A phenylalanine sits on a helix of the Streptococcus CRISPR-associated endoribonuclease Cas2, just beyond a cluster of acidic residues. Facing it is an 88-residue minibinder with four strands and a helix.

Target sequence: MVFFNLDDDEKEFARKKTKFCLVIYDIVSNKRRLKLAKLLEGYGVRVQRSCFELALEKLDFDCLVRELRTFYQAEEGDNIIIYLGHKEERIVFNPYASAELLEDILFF

Starting binder: SVLLTVREVMNLDGREYVVRANLSKAKPDRQVFEVRFQGQFYIFAAQIVGDEAVVELAQEAPLSEAERRRLMQAAEIVYRIFLRELNQ

A model of the two together, with the target as the first chain:
Amino acid sequence: MVFFNLDDDEKEFARKKTKFCLVIYDIVSNKRRLKLAKLLEGYGVRVQRSCFELALEKLDFDCLVRELRTFYQAEEGDNIIIYLGHKEERIVFNPYASAELLEDILFF
Amino acid sequence: SVLLTVREVMNLDGREYVVRANLSKAKPDRQVFEVRFQGQFYIFAAQIVGDEAVVELAQEAPLSEAERRRLMQAAEIVYRIFLRELNQ
């Protein structure tokens, strides 16, 4: 990643040491499911109806885990899973052309 | 280190986005911040020149013209929020 007109402290801030993760969920309530999806849109990109791909530095990852812990309600029958991995290890068939088209196609 | 964080729902060019942004440690006349947009981080530098806010993307970004326009709108909104919070 090449940055323009930044000093050394600013470049250190700009360098992101992120880890790739996948968040998959099954939220029974439609209202709560939409709320979770909106929360996850602040962290990453929806790639399936109930699946987000995220590239998060540690601070954002810790924040996400805390928010998911607060959101989770076991009595509702909810399920949320985070898988840690590497983006380059994906195998993708028929990727969508844009995020806009994906949002139009996938409902939850 | 991060001085301020913003999470906002924004209407950008007629579309709704959830935008997260983090301000680096502030300097007297120049701020550097990151904006998470569509799952990616973008680094901006901004300052006030005269009466105007000047916000510049500090990296190359392979974005369509429409995506770049929305990102620039988001960065300008974020910078105004940061300035408001720094002046408290």

All structures and binding changes here come from computation, with no measurement to confirm them. Each mutant carries substitutions in the binder and is compared with the incumbent, the best design so far.

## Mutant 1

What happens with R7Q in the first strand and Q38R in a loop?

Result: The pair is predicted to improve binding and is carried forward. Q7 keeps arginine's hydrogen bond to the backbone of target L39 and adds packing against G42. Where Q38 only grazes target V45, R38 forms a salt bridge with target E100. Either gain could be responsible.

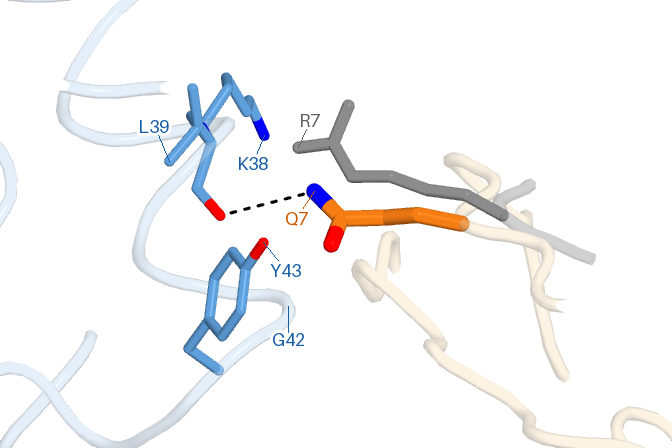
R7Q is shown near target K38, L39, G42 and Y43, with the old side chain gray, the new one orange and the target residues blue. Here and below, any dashes link polar atoms that lie close in one sampled model; the text counts only contacts that most of the models share.

## Mutant 2

How do V18R and S24Y in the second strand fare alongside the loop substitution Q59L?

Result: They are expected to reduce affinity sharply, so the incumbent stays. In the incumbent, V18 rests on target E41 and G42, S24 on target F13, and Q59 on target F3. The mutant cannot be placed reliably on the target, leaving the culprit unclear.

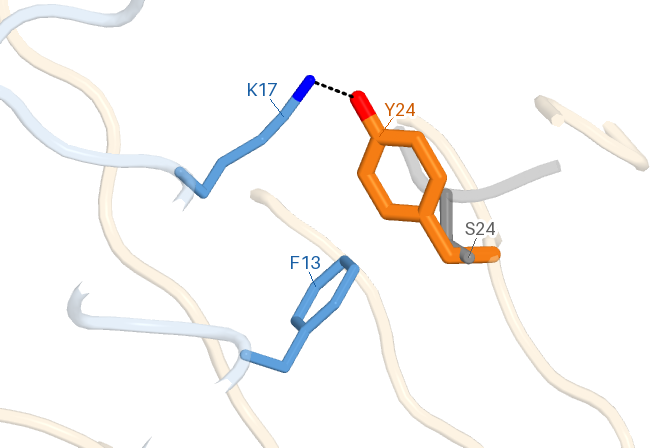
S24Y is shown with target F13 and K17.

## Mutant 3

Does it help to combine R30K in the third strand with A58L in a loop?

Result: The combination is predicted to be strongly deleterious and is dropped. R30 bonds to the backbone of target N5 and pairs with E10, while binder A58 makes a backbone hydrogen bond with target F4 and touches L6. No dependable complex emerges. Lysine may not reproduce arginine's two interactions, or leucine may crowd the paired backbones.

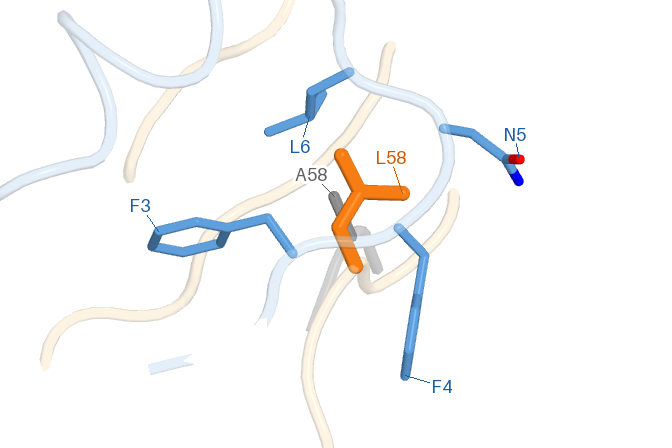
A58L is overlaid on the incumbent's pose beside target F3, F4, N5 and L6.

## Mutant 4

What if A58L comes instead with L23F and K27R in the second strand?

Result: This set is expected to hurt badly and is discarded. Beforehand, L23 skims target F13 and K27 forms salt bridges with target D7 and E10; afterward, the binding mode is uncertain. Suspicion falls on the recurring A58L, though neither mutant isolates it.

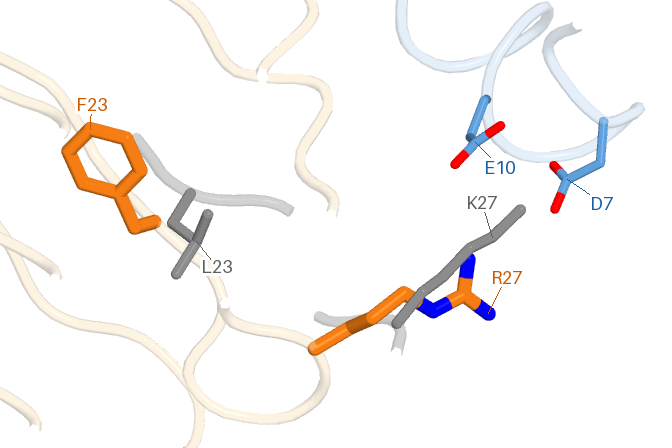
K27R and L23F are shown with target D7 and E10.

## Mutant 5

What follows from N22H and S24Y in the second strand, plus Q47Y in the fourth?

Result: Affinity is expected to be enhanced, and this becomes the incumbent. H22 preserves a hydrogen bond to target D60, and Y47 comes just within reach of target N5. Where serine meets only target F13, Y24 covers target D9, E10 and F13 and hydrogen-bonds to D9. That broader contact plausibly outweighs the loss of binder K27's salt bridges. It also suggests that mutant 2 suffers from its other substitutions.

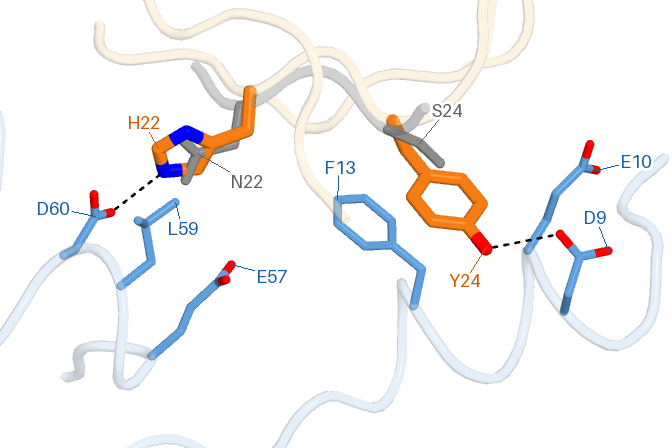
S24Y and N22H are shown with target D9, E10, F13 and D60.

## Mutant 6

How does the binder respond to Y24Q in the second strand and R38E in a loop?

Result: The change is predicted to impair binding and is not kept. Q24 still hydrogen-bonds to target D9 and lies against E10 and F13, but lacks the aromatic ring. E38 gives up arginine's contact with target E100 and merely brushes V45. Reduced packing or added negative charge near an acidic surface could explain the decline.

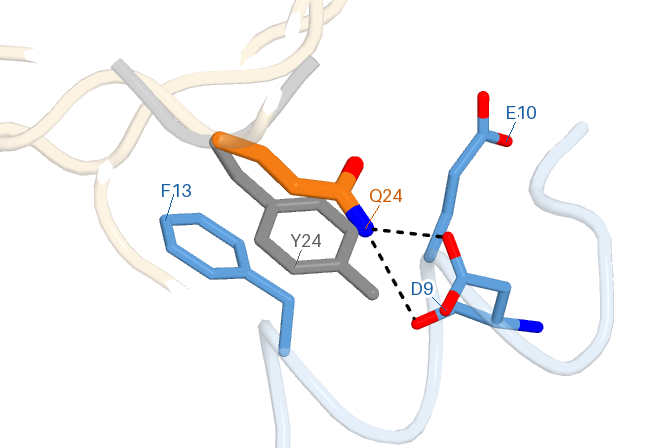
Y24Q is shown with target D9, E10 and F13.

## Mutant 7

What do V18Y in the second strand and Q59M in a loop bring?

Result: A large loss of affinity is predicted, and the incumbent stands. Y18 retains valine's contacts with target K38 and E41 but leaves G42, and binder E16 loses its salt bridge to target K38. M59 keeps target F3 and adds M1. Glycine lets a partner approach closely, so a bulky ring here may prop the surfaces apart.

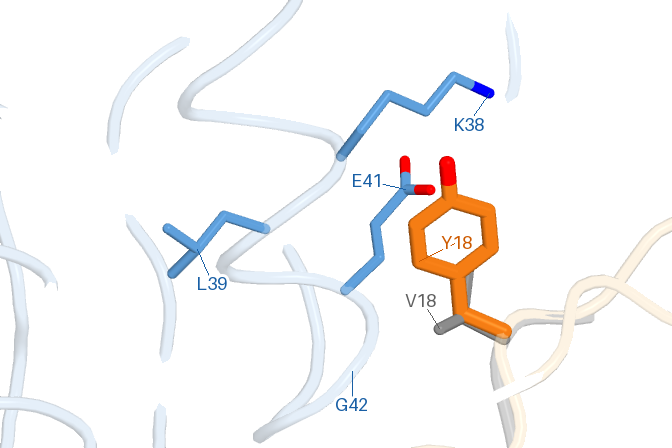
V18Y is shown with target K38, L39, E41 and G42.

## Mutant 8

What is the effect of R15E in the second strand with E60V in a loop?

Result: The pair is predicted to be highly deleterious and is set aside. R15 forms salt bridges with target E100 and D104, whereas E15 finds no lasting partner. V60 keeps the backbone bond to target V2 and the packing on F4, but stops packing against that valine. Reversing a charge opposite two acids seems the likelier cost.

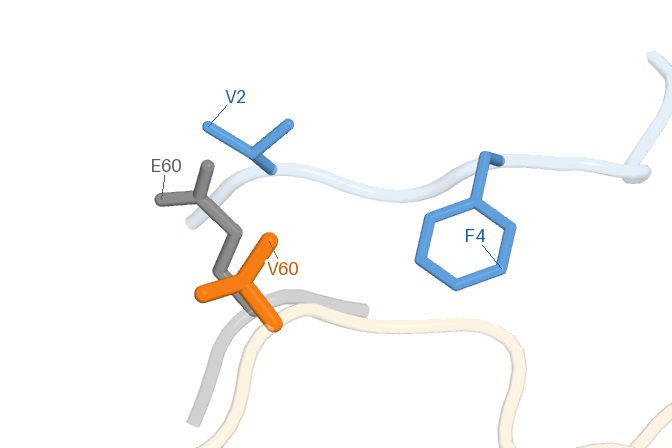
E60V is shown with target V2 and F4.

## Mutant 9

Where do I48K in the fourth strand and E85L in the helix lead?

Result: They are expected to hurt, and neither is retained. Neither position holds a steady target contact before or after. Elsewhere, binder Y24 switches its hydrogen bond from target D9 to K16 and some packing is lost, but the contacts offer no direct explanation.

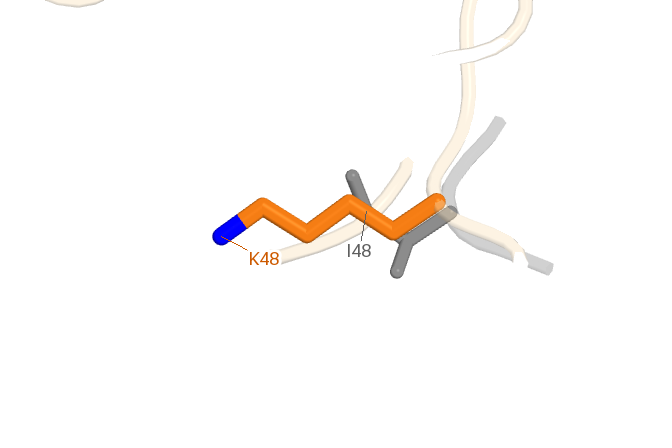
I48K is shown with no target residue close enough to draw.

## Mutant 10

What happens when the third strand takes both E34M and R36A?

Result: Binding is predicted to be severely impaired, so the incumbent remains. R36 lies against target Y43, bonds to the backbone of A55 and pairs with D60; alanine does none of this. M34 removes an acid near target E57 but loses the packing on F13. Losing the versatile arginine probably dominates.

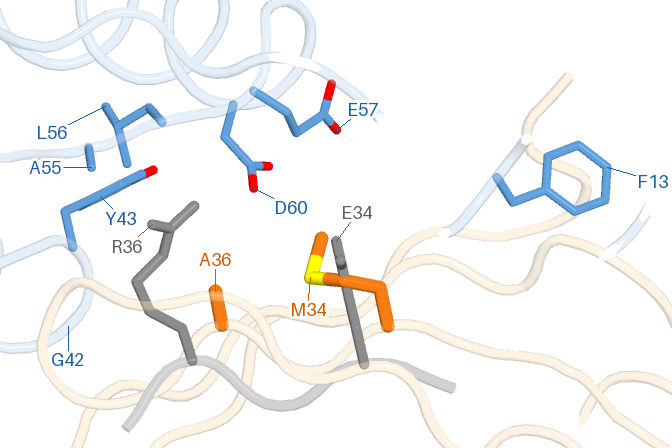
R36A and E34M are shown with target F13, Y43, A55, E57 and D60.

## Mutant 11

How about E34R in the third strand with A58W in a loop?

Result: This mutant is expected to reduce affinity and is dropped. R34 replaces the like-charge approach to target E57 with a salt bridge and bonds to the backbone of F13. W58 keeps alanine's contacts and adds target N5. However, binder K25 loses its salt bridges to target D7 and E10, so the local gains may come at a cost elsewhere.

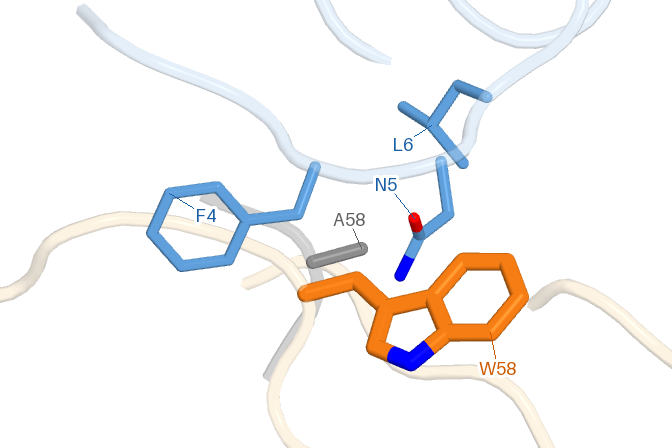
A58W is shown with target F4, N5 and L6.

## Mutant 12

What comes of E34D in the third strand and A45L in the fourth?

Result: The pair is predicted to be neutral, leaving the incumbent in place. D34 stays on target F13 and gains a salt bridge with K16. L45 packs against target N5 and L6, which alanine scarcely reaches. Losses elsewhere, including binder K25's bridge to target D7, may cancel these gains.

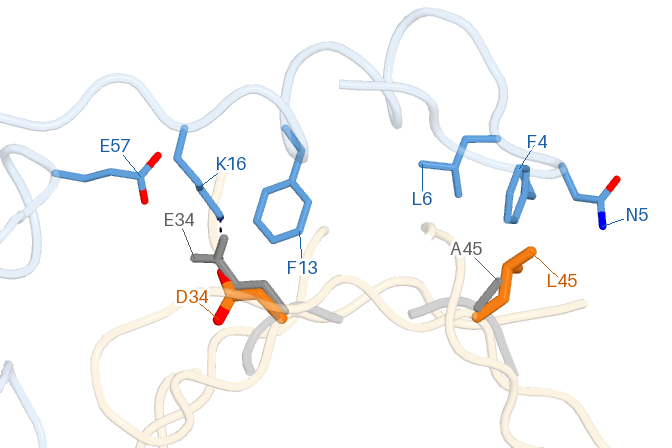
E34D and A45L are shown with target N5, L6, F13, K16 and E57.

## Mutant 13

Do H22K in the second strand and A58F in a loop help or hurt?

Result: They are expected to hurt greatly and are discarded. At stake are H22's hydrogen bond to target D60 and A58's backbone pairing with target F4, but the mutant has no trustworthy arrangement to inspect. Enlarging position 58 is again suspect, although lysine may contribute.

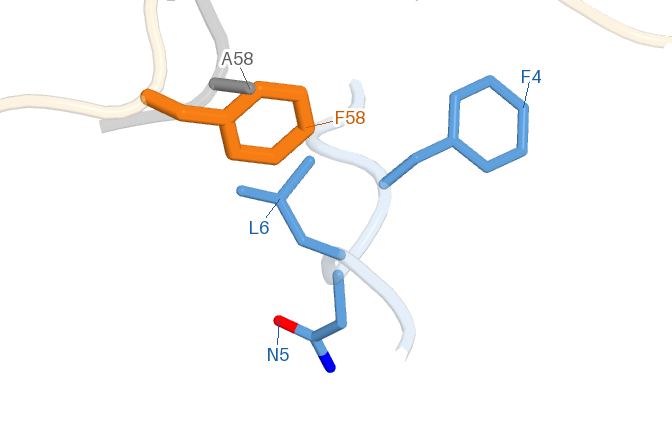
A58F is shown with target F4, N5 and L6.

## Mutant 14

What if R30E and R36I in the third strand accompany A58T in a loop?

Result: The trio is predicted to be severely deleterious and is not kept. Its placement is unresolved, so only the old contacts offer clues. R30E puts an acid where arginine pairs with target E10, and isoleucine cannot replace R36's polar bonds to target A55 and D60. Threonine's share is unknown.

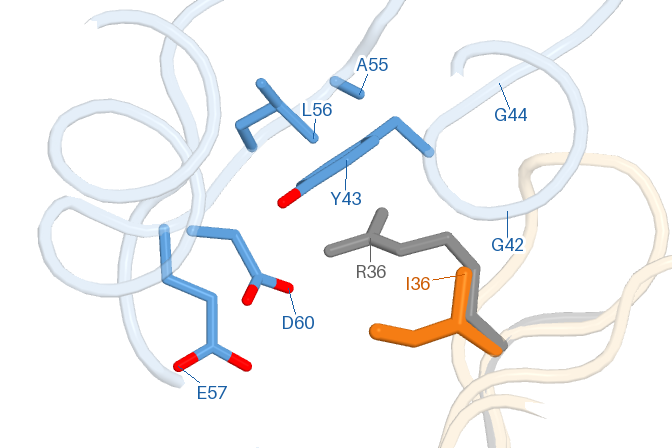
R36I is overlaid on the incumbent's pose near target Y43, A55, E57 and D60.

## Mutant 15

How does R36S in the third strand fare with Q59Y in a loop?

Result: Predicted affinity falls steeply, and the incumbent holds. No reliable bound structure emerges. Serine is probably too short to span target Y43, A55 and D60 as arginine does, and tyrosine might disturb the packing of binder position 59 against target F3.

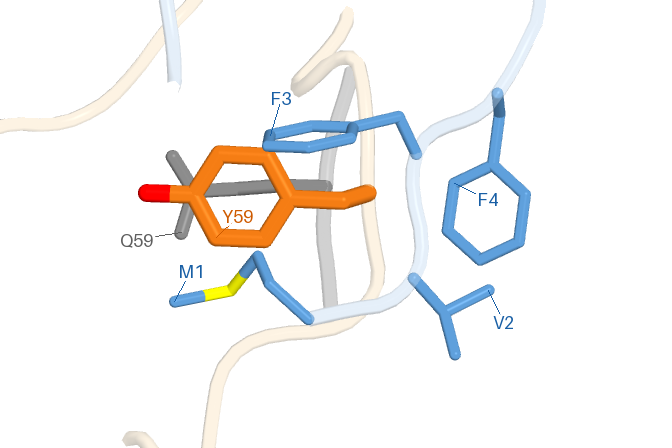
Q59Y is overlaid on the incumbent's pose beside target M1, V2, F3 and F4.

## Mutant 16

What do Q7E in the first strand and Y47E in the fourth do?

Result: They are predicted to impair binding greatly and are dropped. Q7 rests against target G42, while Y47 only brushes target N5. The mutant's position is uncertain, but two extra negative charges plausibly suit this largely acidic site poorly.

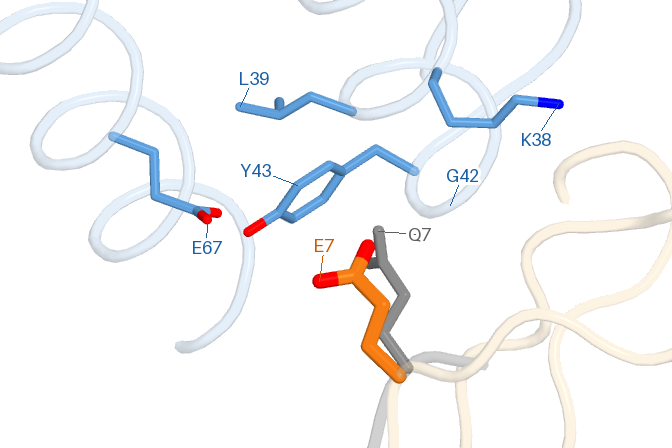
Q7E is overlaid on the incumbent's pose near target L39, G42, Y43 and E67.

## Mutant 17

What happens with E34F in the third strand and E85R in the helix?

Result: The pair is predicted to be beneficial and is carried forward. F34 keeps the contact with target F13, adds A14 and removes the acid near E57. Binder R36 now forms a salt bridge with target E57. Like the glutamate it replaces, R85 has no steady target contact, so F34 is the likelier contributor, though a more positive overall charge may also help.

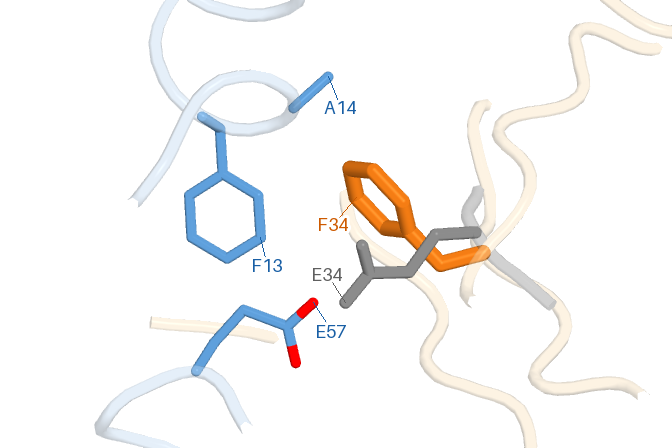
E34F is shown with target F13, A14 and E57.

## Mutant 18

How does the second strand take V18H and K25R?

Result: The pair is expected to reduce affinity substantially, and the incumbent stays. R25 reproduces lysine's salt bridges with target D7, D9 and E10. H18 gains packing on target K38 and a hydrogen bond to E41 but, like tyrosine earlier, loses G42. Binder E67 also comes near the like-charged target E100. The contacts point more toward histidine than arginine as the cause.

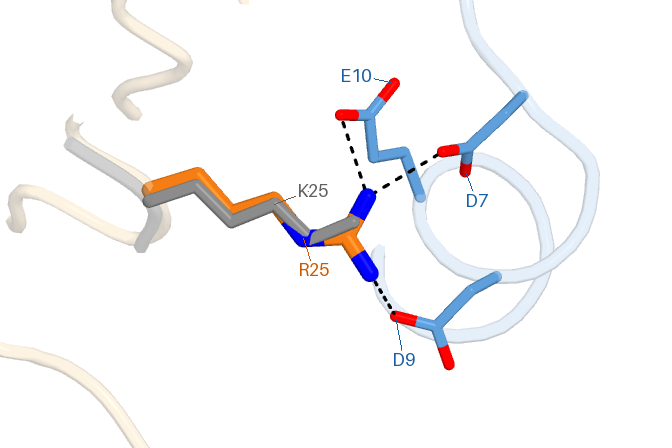
K25R is shown with target D7, D9 and E10.

## What the predictions favor

The best design is mutant 17, which carries R7Q, N22H, S24Y, E34F, Q38R, Q47Y and E85R and is predicted to bind far better than the start.

Final binder: SVLLTVQEVMNLDGREYVVRAHLYKAKPDRQVFFVRFRGQFYIFAAYIVGDEAVVELAQEAPLSEAERRRLMQAAEIVYRIFLRRLNQ

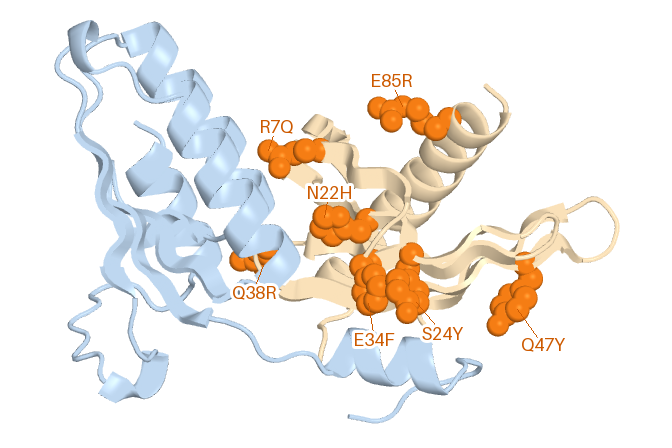
The final complex shows the target in pale blue and the binder in pale orange, with side chains that differ from the start as orange spheres.

Because every mutant combines substitutions, preferences at single positions remain inferences. The predictions favor aromatic side chains at binder positions 24 and 34, against target F13, with basic residues facing the target's acids. Binder K25 and R30 serve the cluster around target E10, binder R15 meets target E100, and binder R20 and R36 both pack on target Y43 while pairing with D60. Hydrogen-bonding side chains suit binder positions 7 and 22.

They also favor small residues where the chains come close: binder V18 against target G42, and binder A58 where the loop through Q59 and E60 pairs with the backbone of target V2 and F4. They argue against enlarging positions 18 or 58, replacing R30, R36 or Q59, and adding acids opposite this already acidic surface.